Engineer: The target is a DUF493 domain-containing protein from Flavobacteriales: MKKSSLKDFEKLRNDLEKYQEWPSDYIFKFIIDNNHNKKEELLSKFDLTLCRLSTKESSNKKYVSITLIKHMIGPKEVIDKYLEVSKIDGIISL

The starting design is a 64-residue minibinder: QKKNFEKLIKEFDKAWDKIFEAFEAMMDNFEKEKDEEGVEKLQEFFKELAKFLRLLFIKLLKKQ

Computed backbone of the complex, before any changes:
């Protein structure tokens, strides 16, 4: 685990508290390999009945962009989700 | 009014799409050369770019 990642999440928590009202809808965006197992790994971390999901393949179909919109009660819930998905190899998270 | 929020969200969607397109194009170059270090560094670069974009988005929505 990287020390810079912990500082990044502490800063993000502070920014979410400072700049957004809660509860609110939060927009997650991710880039992953266009791979069934990796897509399942990411989506398994969300209750999709509580999310609005959309996906878009890259032009050469090697990658997929995934957008998930979920009503979040506060910054902790958002940070916990980023921590869960950060374990996915190669993930890029907005 | 929500009009400014919707416009900002659309602009961030456009920025994300451009990041997505650039990511694929640059990864293709390193993958063709079988440059695994380049692939790894490029992924790290785009992870940091996405974090910066996230921060801008959060701050631009303040006072809305």
């Amino acid at each position: 685990m990287k020390k810079s990642s912990l500082k990044d999440f502490e800063k993000l928590r502070n920014d979410l508290e400072k700049y957004q009202e809660w509860p609110s809808d939060y927009i997650f965006k991710f880039i992953i390999d266009n791979n069934h197992n990796k897509k399942e790994e990411l989506l398994s971390k969300f209750d999709l009945t509580l999310c609005r999901l959309s996906t878009k393949e890259s032009s050469n179909k090697k990658y997929v962009s995934i957008t998930l919109i979920k009503h979040m009660i506060g910054p902790k819930e958002v940070i916990d989700k980023y921590l869960e998905v950060s374990k996915i190899d190669g993930i890029i998270s907005l | 009014q929500k009009k400014n929020f919707e416009k900002l969200i659309k602009e961030f969607d456009k920025a994300w799409d451009k990041i997505f397109e650039a990511f694929e194009a640059m990864m293709d170059n390193f993958e063709k050369e079988k440059d695994e270090e380049g692939v790894e560094k490029l992924q790290e670069f785009f992870k940091e770019l996405a974090k910066f974009l996230r921060l801008l988005f959060i701050k631009l929505l303040k006072k809305q």

How does it sit?

Analyst: It uses two helices. The first lays W16, F20 and F23 against the target's strands around I31, while binder E24 hydrogen-bonds to the target loop at S58 to N60. The second reaches target I92, L94 and the helix bearing L12 and Y19. All structures and binding effects here come from computation, not measurement.

Engineer: The first step is E24L+E44I+R54V. Binder E24 holds that loop, E44 has no regular partner, and R54 bonds to the backbone of target S93 and L94.

Analyst: It is predicted to be very harmful, and no reliable pose emerges. Hydrophobic side chains cannot make those hydrogen bonds, which may explain it.

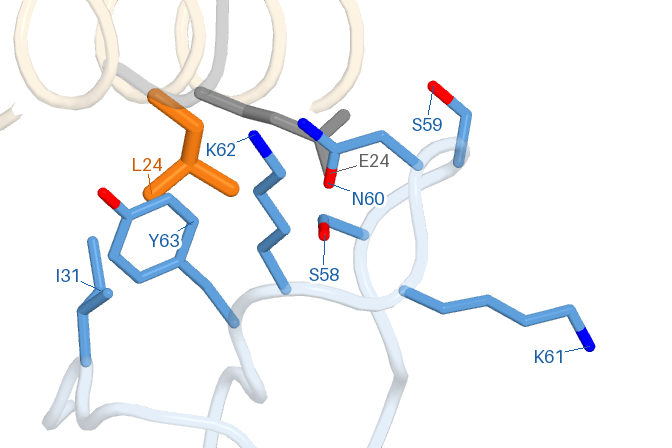
Binder E24L beside target S58 to Y63, with the old side chain gray, the new one orange and target residues blue. Here and below, any dashes link polar atoms that lie close in one sampled model; the text follows the consensus of the predictions, so the two can differ.

Engineer: Back on the starting design, what about F46I+L61R? Binder F46 rests on target I92, and L61 makes no lasting contact.

Analyst: The modelled interaction gets weaker. Binder I46 still meets target I92, and R61 reaches target Q20 and the D25 backbone, so the contacts leave the loss unexplained.

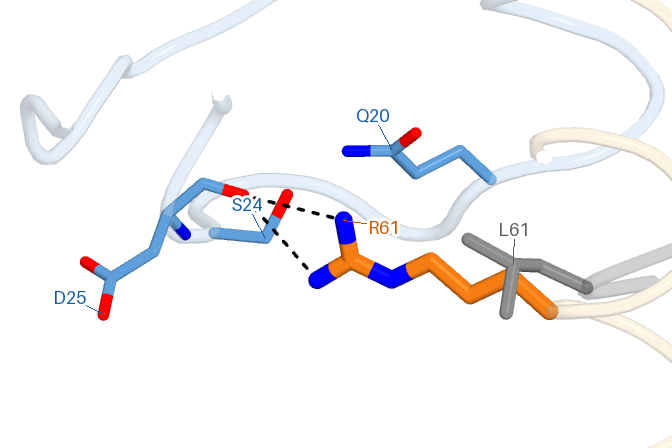
Binder L61R with target Q20, S24 and D25.

Engineer: Next is D17E+E24Q+A50H. Binder D17 pairs with target K56, E24 holds the loop, and A50 grazes target I92 to L94.

Analyst: This underperforms badly in silico, with no dependable pose. Histidine may crowd the target's tail, or the longer acid may misplace a salt bridge, but the effects cannot be separated.

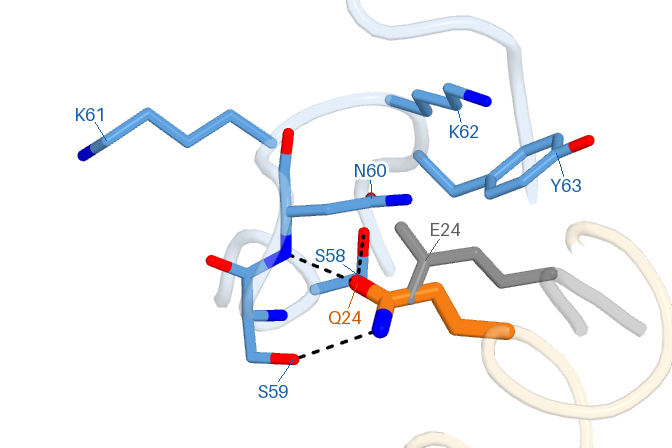
Binder E24Q with the target stretch from S58 to Y63.

Engineer: And F12Y+F57Y? Neither binder phenylalanine touches the target consistently.

Analyst: The modelled interaction gets much weaker. Binder Y12 meets target K29 and L94, and Y57 brushes target I27, while binder F46 leaves target I92. The added hydroxyls may disturb the packing without gaining hydrogen bonds to the target.

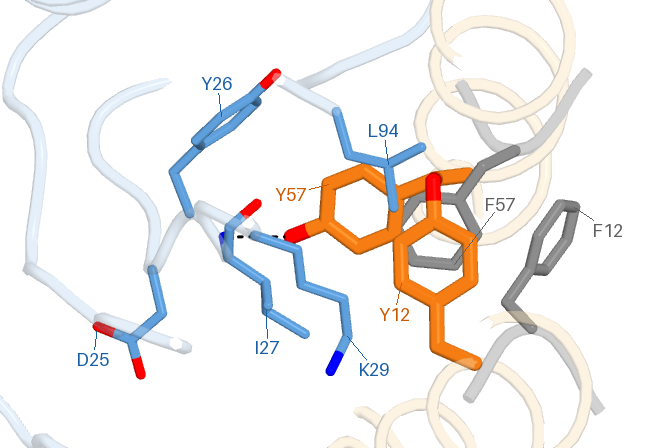
Binder F12Y+F57Y near target I27, K29 and L94.

Engineer: What about F12Y+F46I? Binder F12 has no regular partner, and F46 lies against target I92.

Analyst: The pair is predicted to be very harmful. Binder Y12 touches target K29, but I46 loses target I92 and W16 loses target F30. Both substitutions also appear in earlier setbacks, suggesting these phenylalanines help seat the helices, though neither is isolated.

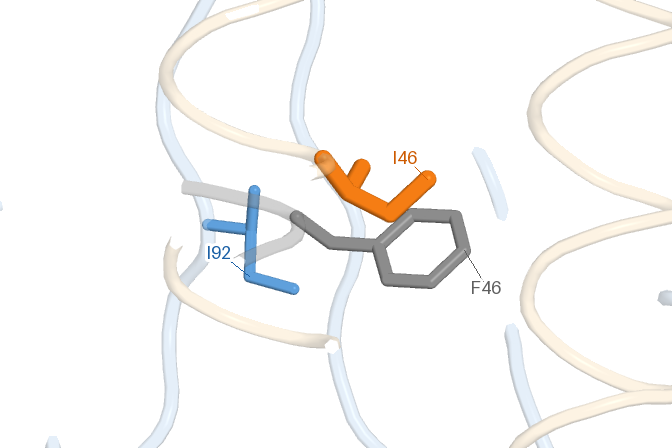
Binder F46I beside target I92.

Engineer: Take W16A+E31W+R54K. Binder W16 covers target K29, F30, I31 and L94 and bonds to S65. Binder E31 pairs with target K62, and R54 holds the target's tail.

Analyst: It underperforms by a wide margin in silico. Binder A16 keeps only target K29, W31 skims target Y63, and K54 moves to target Y26 and I27. Losing both the broad indole and the arginine's backbone bonds probably costs a lot.

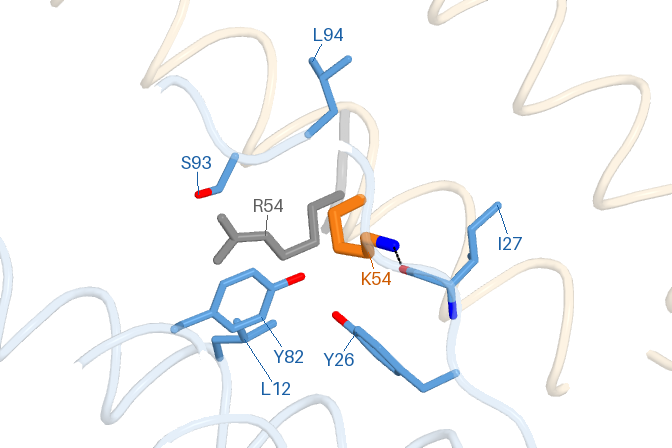
Binder R54K with target Y26, I27, S93 and L94.

Engineer: Now F20Y+E31D. Binder F20 sits among target I31, S58 and Y63 to S65, while E31 bonds to target K62 and Y63.

Analyst: This outperforms the start in silico and becomes the best design so far. Binder Y20 keeps most of the packing and adds hydrogen bonds to the target backbone at K56, S58 and Y63 to S65. Binder D31 loses its partners, so the tyrosine is the likelier source of the gain.

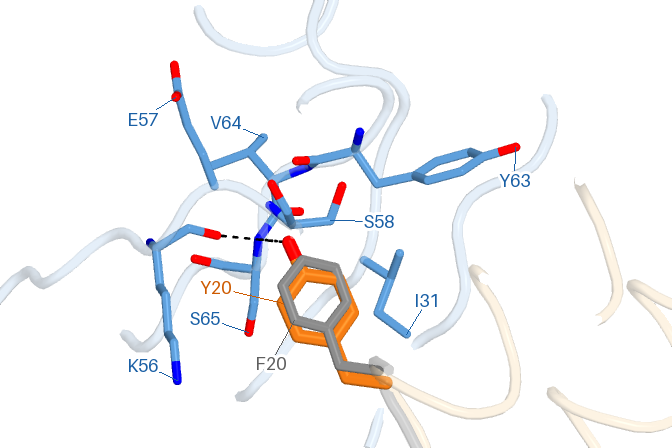
Binder F20Y among target I31, K56, S58 and Y63 to S65.

Engineer: From that design, F12L+Y20A+A50L? Binder F12 now touches target K29 and L94, Y20 fills its strand site, and A50 meets target L94.

Analyst: The modelled interaction becomes far weaker, and the pose is uncertain. Alanine probably leaves a hollow against target I31 and Y63, though the leucines may contribute.

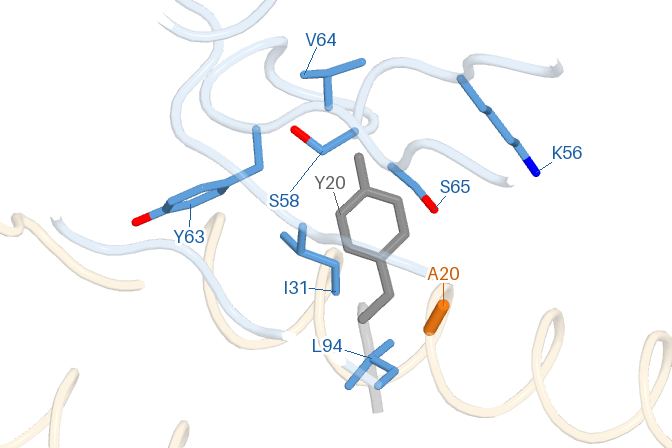
Binder Y20A with target I31, S58, Y63 and S65.

Engineer: How about D13N+E48I+K51E? Binder D13 pairs with target K29, and K51 with target D8, which also lies near the like-charged binder E48.

Analyst: It is predicted to be harmless, but no gain, so it is not kept. Binder N13 hydrogen-bonds to target K29, while I48 and E51 have no lasting contacts. Removing a repulsion may offset losing the salt bridges, or these charges may matter little.

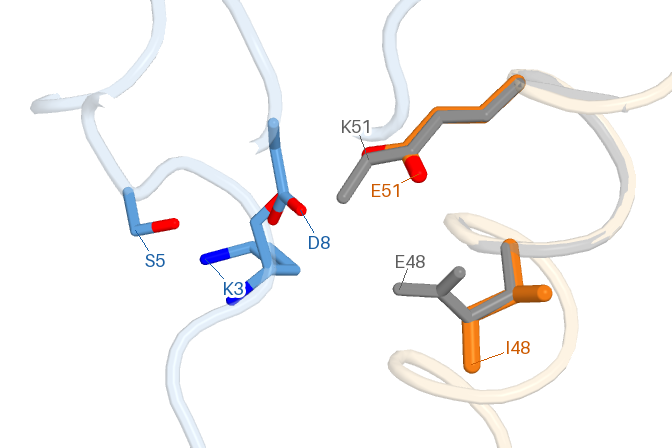
Binder K51E+E48I near target K3, S5 and D8.

Engineer: Then Y20L+L55D+I58M. Binder Y20 bonds to the strand backbone, L55 touches target L12 and D15, and I58 touches target D15, L16 and Y19.

Analyst: The combination is predicted to be helpful, and all three substitutions carry forward. Binder L20 packs against target I31, S58 and Y63, so the tyrosine's bonds appear dispensable. Binder D55 pairs with target K11, despite the nearby acid D15, and M58 lies against target L12 and L16. The new salt bridge and flexible methionine may suit that helix, but no substitution earns sole credit.

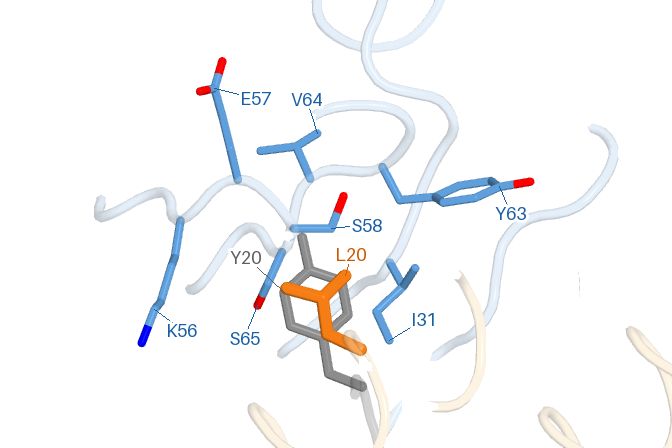
Binder Y20L among target I31, S58 and Y63 to S65.

Engineer: On this new base, F23M+E24V+K62R? Binder F23 touches target I31, Y63 and I92, E24 bonds along the loop, and binder K62 leans on target Y19.

Analyst: The modelled interaction weakens sharply, and the pose shifts. Binder M23 meets target I31 and L94, V24 meets target I31 and S58, and R62 pairs with target D15 but approaches the like-charged K11. Binder W16 loses target F30, I31 and S65. Valine may pull the helix toward hydrophobic surface and out of register.

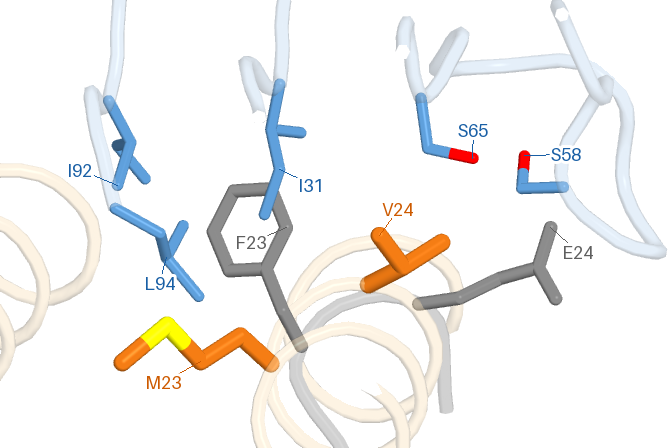
Binder E24V+F23M near target I31, S58 and L94, with the old binder laid onto the new pose.

Engineer: What of W16T+A22L+M58I? Binder W16 spans target K29 to I31, A22 has no regular partner, and M58 touches target L12 and L16.

Analyst: It underperforms the best design so far in silico. Binder T16 reaches only target K29 and L94, L22 finds no partner, and I58 meets target L16 and Y19. Threonine is probably too small to cover the strand.

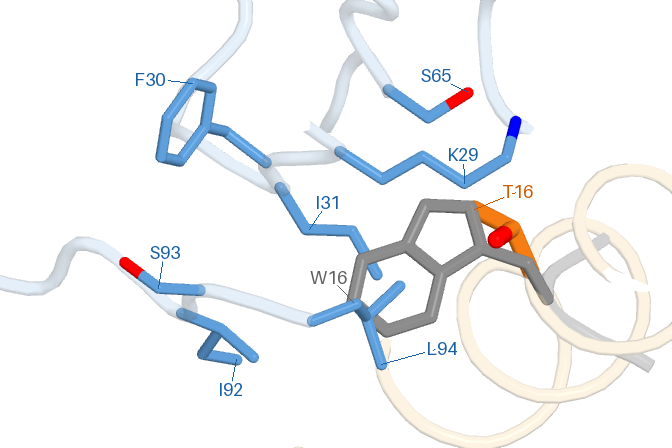
Binder W16T with target K29 to I31, S65 and L94.

Engineer: And W16T+D31E, with binder W16 on that strand and D31 making no lasting contact?

Analyst: This is also predicted to be harmful. Binder T16 again lacks target F30, I31 and S65, and E31 only brushes target K62 and Y63. The repeated loss points toward the missing tryptophan.

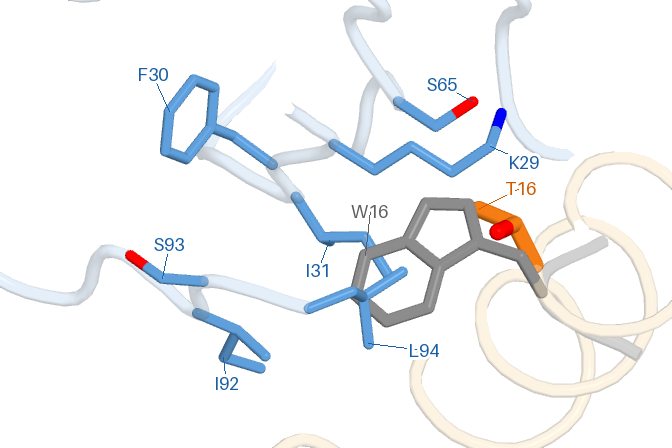
Binder W16T beside target F30, I31 and S65.

Engineer: Consider L20N+F46W. Binder L20 sits against target I31, S58 and Y63, and F46 against target I92.

Analyst: It underperforms severely in silico, without a trustworthy pose. A small polar amide may suit that largely hydrophobic site poorly, and tryptophan may be too bulky at 46.

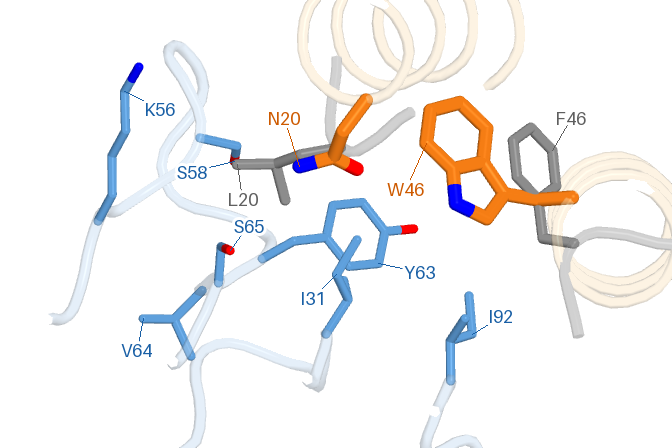
Binder L20N+F46W near target I31, Y63 and I92.

Engineer: What about E24Q+K59W? Binder E24 bonds to target S58 through K62, and binder K59 touches target Y19.

Analyst: The modelled interaction is essentially unchanged, so neither is kept. Binder Q24 bonds to target S58, S59 and N60, while W59 has no regular partner. The loop apparently accepts a neutral amide, which shifts suspicion for the earlier setback toward D17E or A50H.

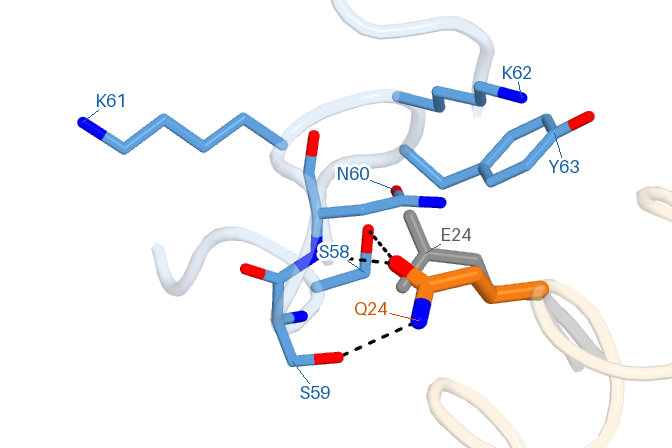
Binder E24Q beside target S58, S59, N60 and Y63.

Engineer: Next, D13N+A50L+K62A. Binder D13 pairs with target K29, A50 grazes the target's tail, and binder K62 touches target Y19.

Analyst: These are predicted to be very harmful together. Binder N13 bonds to target K29, L50 presses against target L94, and A62 still touches target Y19, but binder L20 loses target Y63. Since D13N was tolerated earlier, and each enlargement at 50 accompanies a large loss, crowding there is plausible.

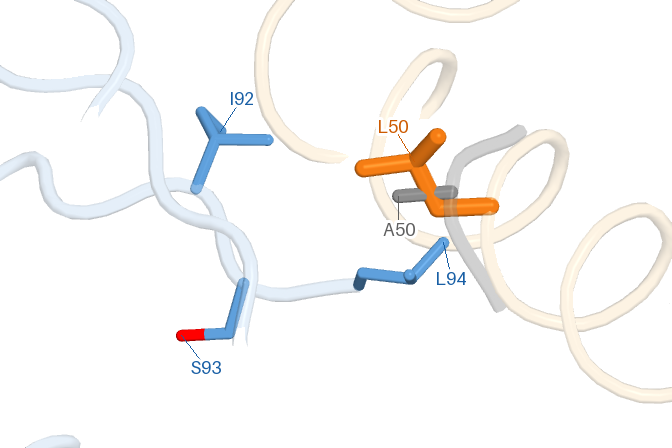
Binder A50L with target I92, S93 and L94.

Engineer: How does F23Y+E24A fare? Binder F23 contacts target I31, Y63 and I92, and E24 holds the loop.

Analyst: It is predicted to be harmless, with no advantage, and is not adopted. Binder Y23 keeps the same partners, and A24 touches target Y63 with a backbone hydrogen bond to N60. Binder D28 also gains a bond to target N60, perhaps compensating. The glutamate's side-chain bonds therefore seem replaceable.

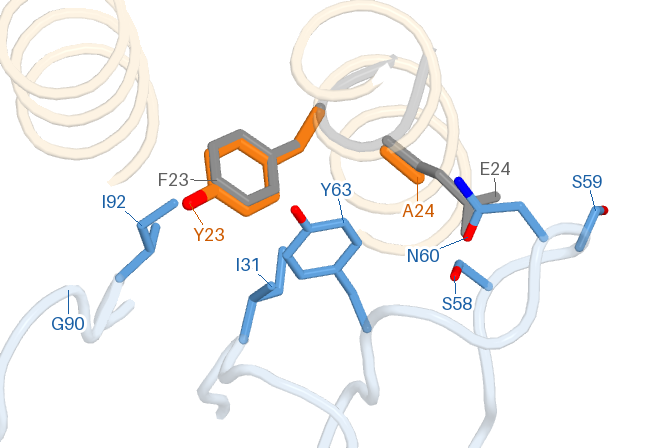
Binder E24A+F23Y with target I31, N60, Y63 and I92.

Engineer: And D17E+E24M, where binder D17 pairs with target K56 and E24 bonds along the loop?

Analyst: The modelled interaction gets much weaker as the pose moves. Binder E17 switches to target K29, M24 settles against target I31, S58, Y63 and S65, and W16 loses target F30, I31 and S65. This resembles the valine shift, suggesting that a larger hydrophobic residue at 24 draws the helix out of place, though D17E may share the blame.

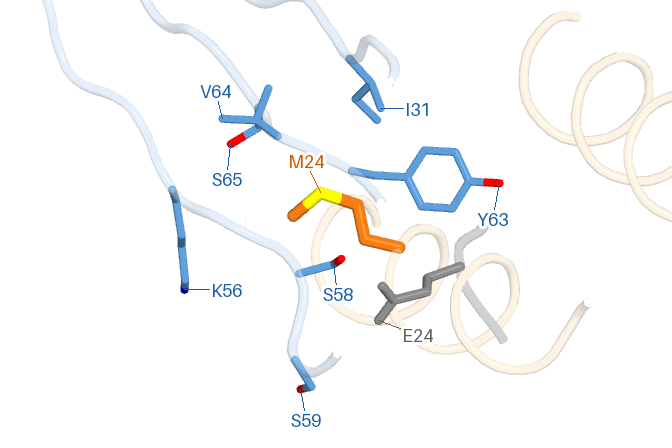
Binder E24M near target I31, S58, Y63 and S65.

Engineer: Which design comes out best overall?

Analyst: The one carrying F20L+E31D+L55D+I58M, which far outperforms the start in silico and has a confidently predicted interface: QKKNFEKLIKEFDKAWDKILEAFEAMMDNFDKEKDEEGVEKLQEFFKELAKFLRDLFMKLLKKQ

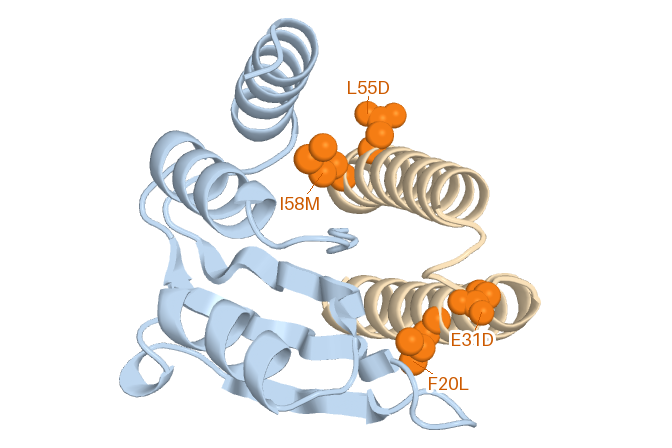
The whole final complex, with the target pale blue, the binder pale orange and side chains that differ from the start as orange spheres.

Engineer: So what does this target want from a binder?

Analyst: The predictions favor hydrophobic coverage around target I31 and Y63: tryptophan at binder position 16, leucine or an aromatic at 20, and an aromatic at 23. Facing the target's S58 loop, binder 24 can be glutamate, glutamine or alanine. Along the target's tail, they favor binder F46, a small A50 and R54 for backbone bonding. Against the target's helix, binder D55 and M58 belong to the best combination, while the salt bridges from binder 13 and 51 look negotiable.

The predictions argue against shrinking binder 16, alanine or asparagine at 20, larger hydrophobic residues at 24 and bulk at 50, and cast doubt on D17E and on replacing F12. Because the substitutions come in groups, each preference remains an inference.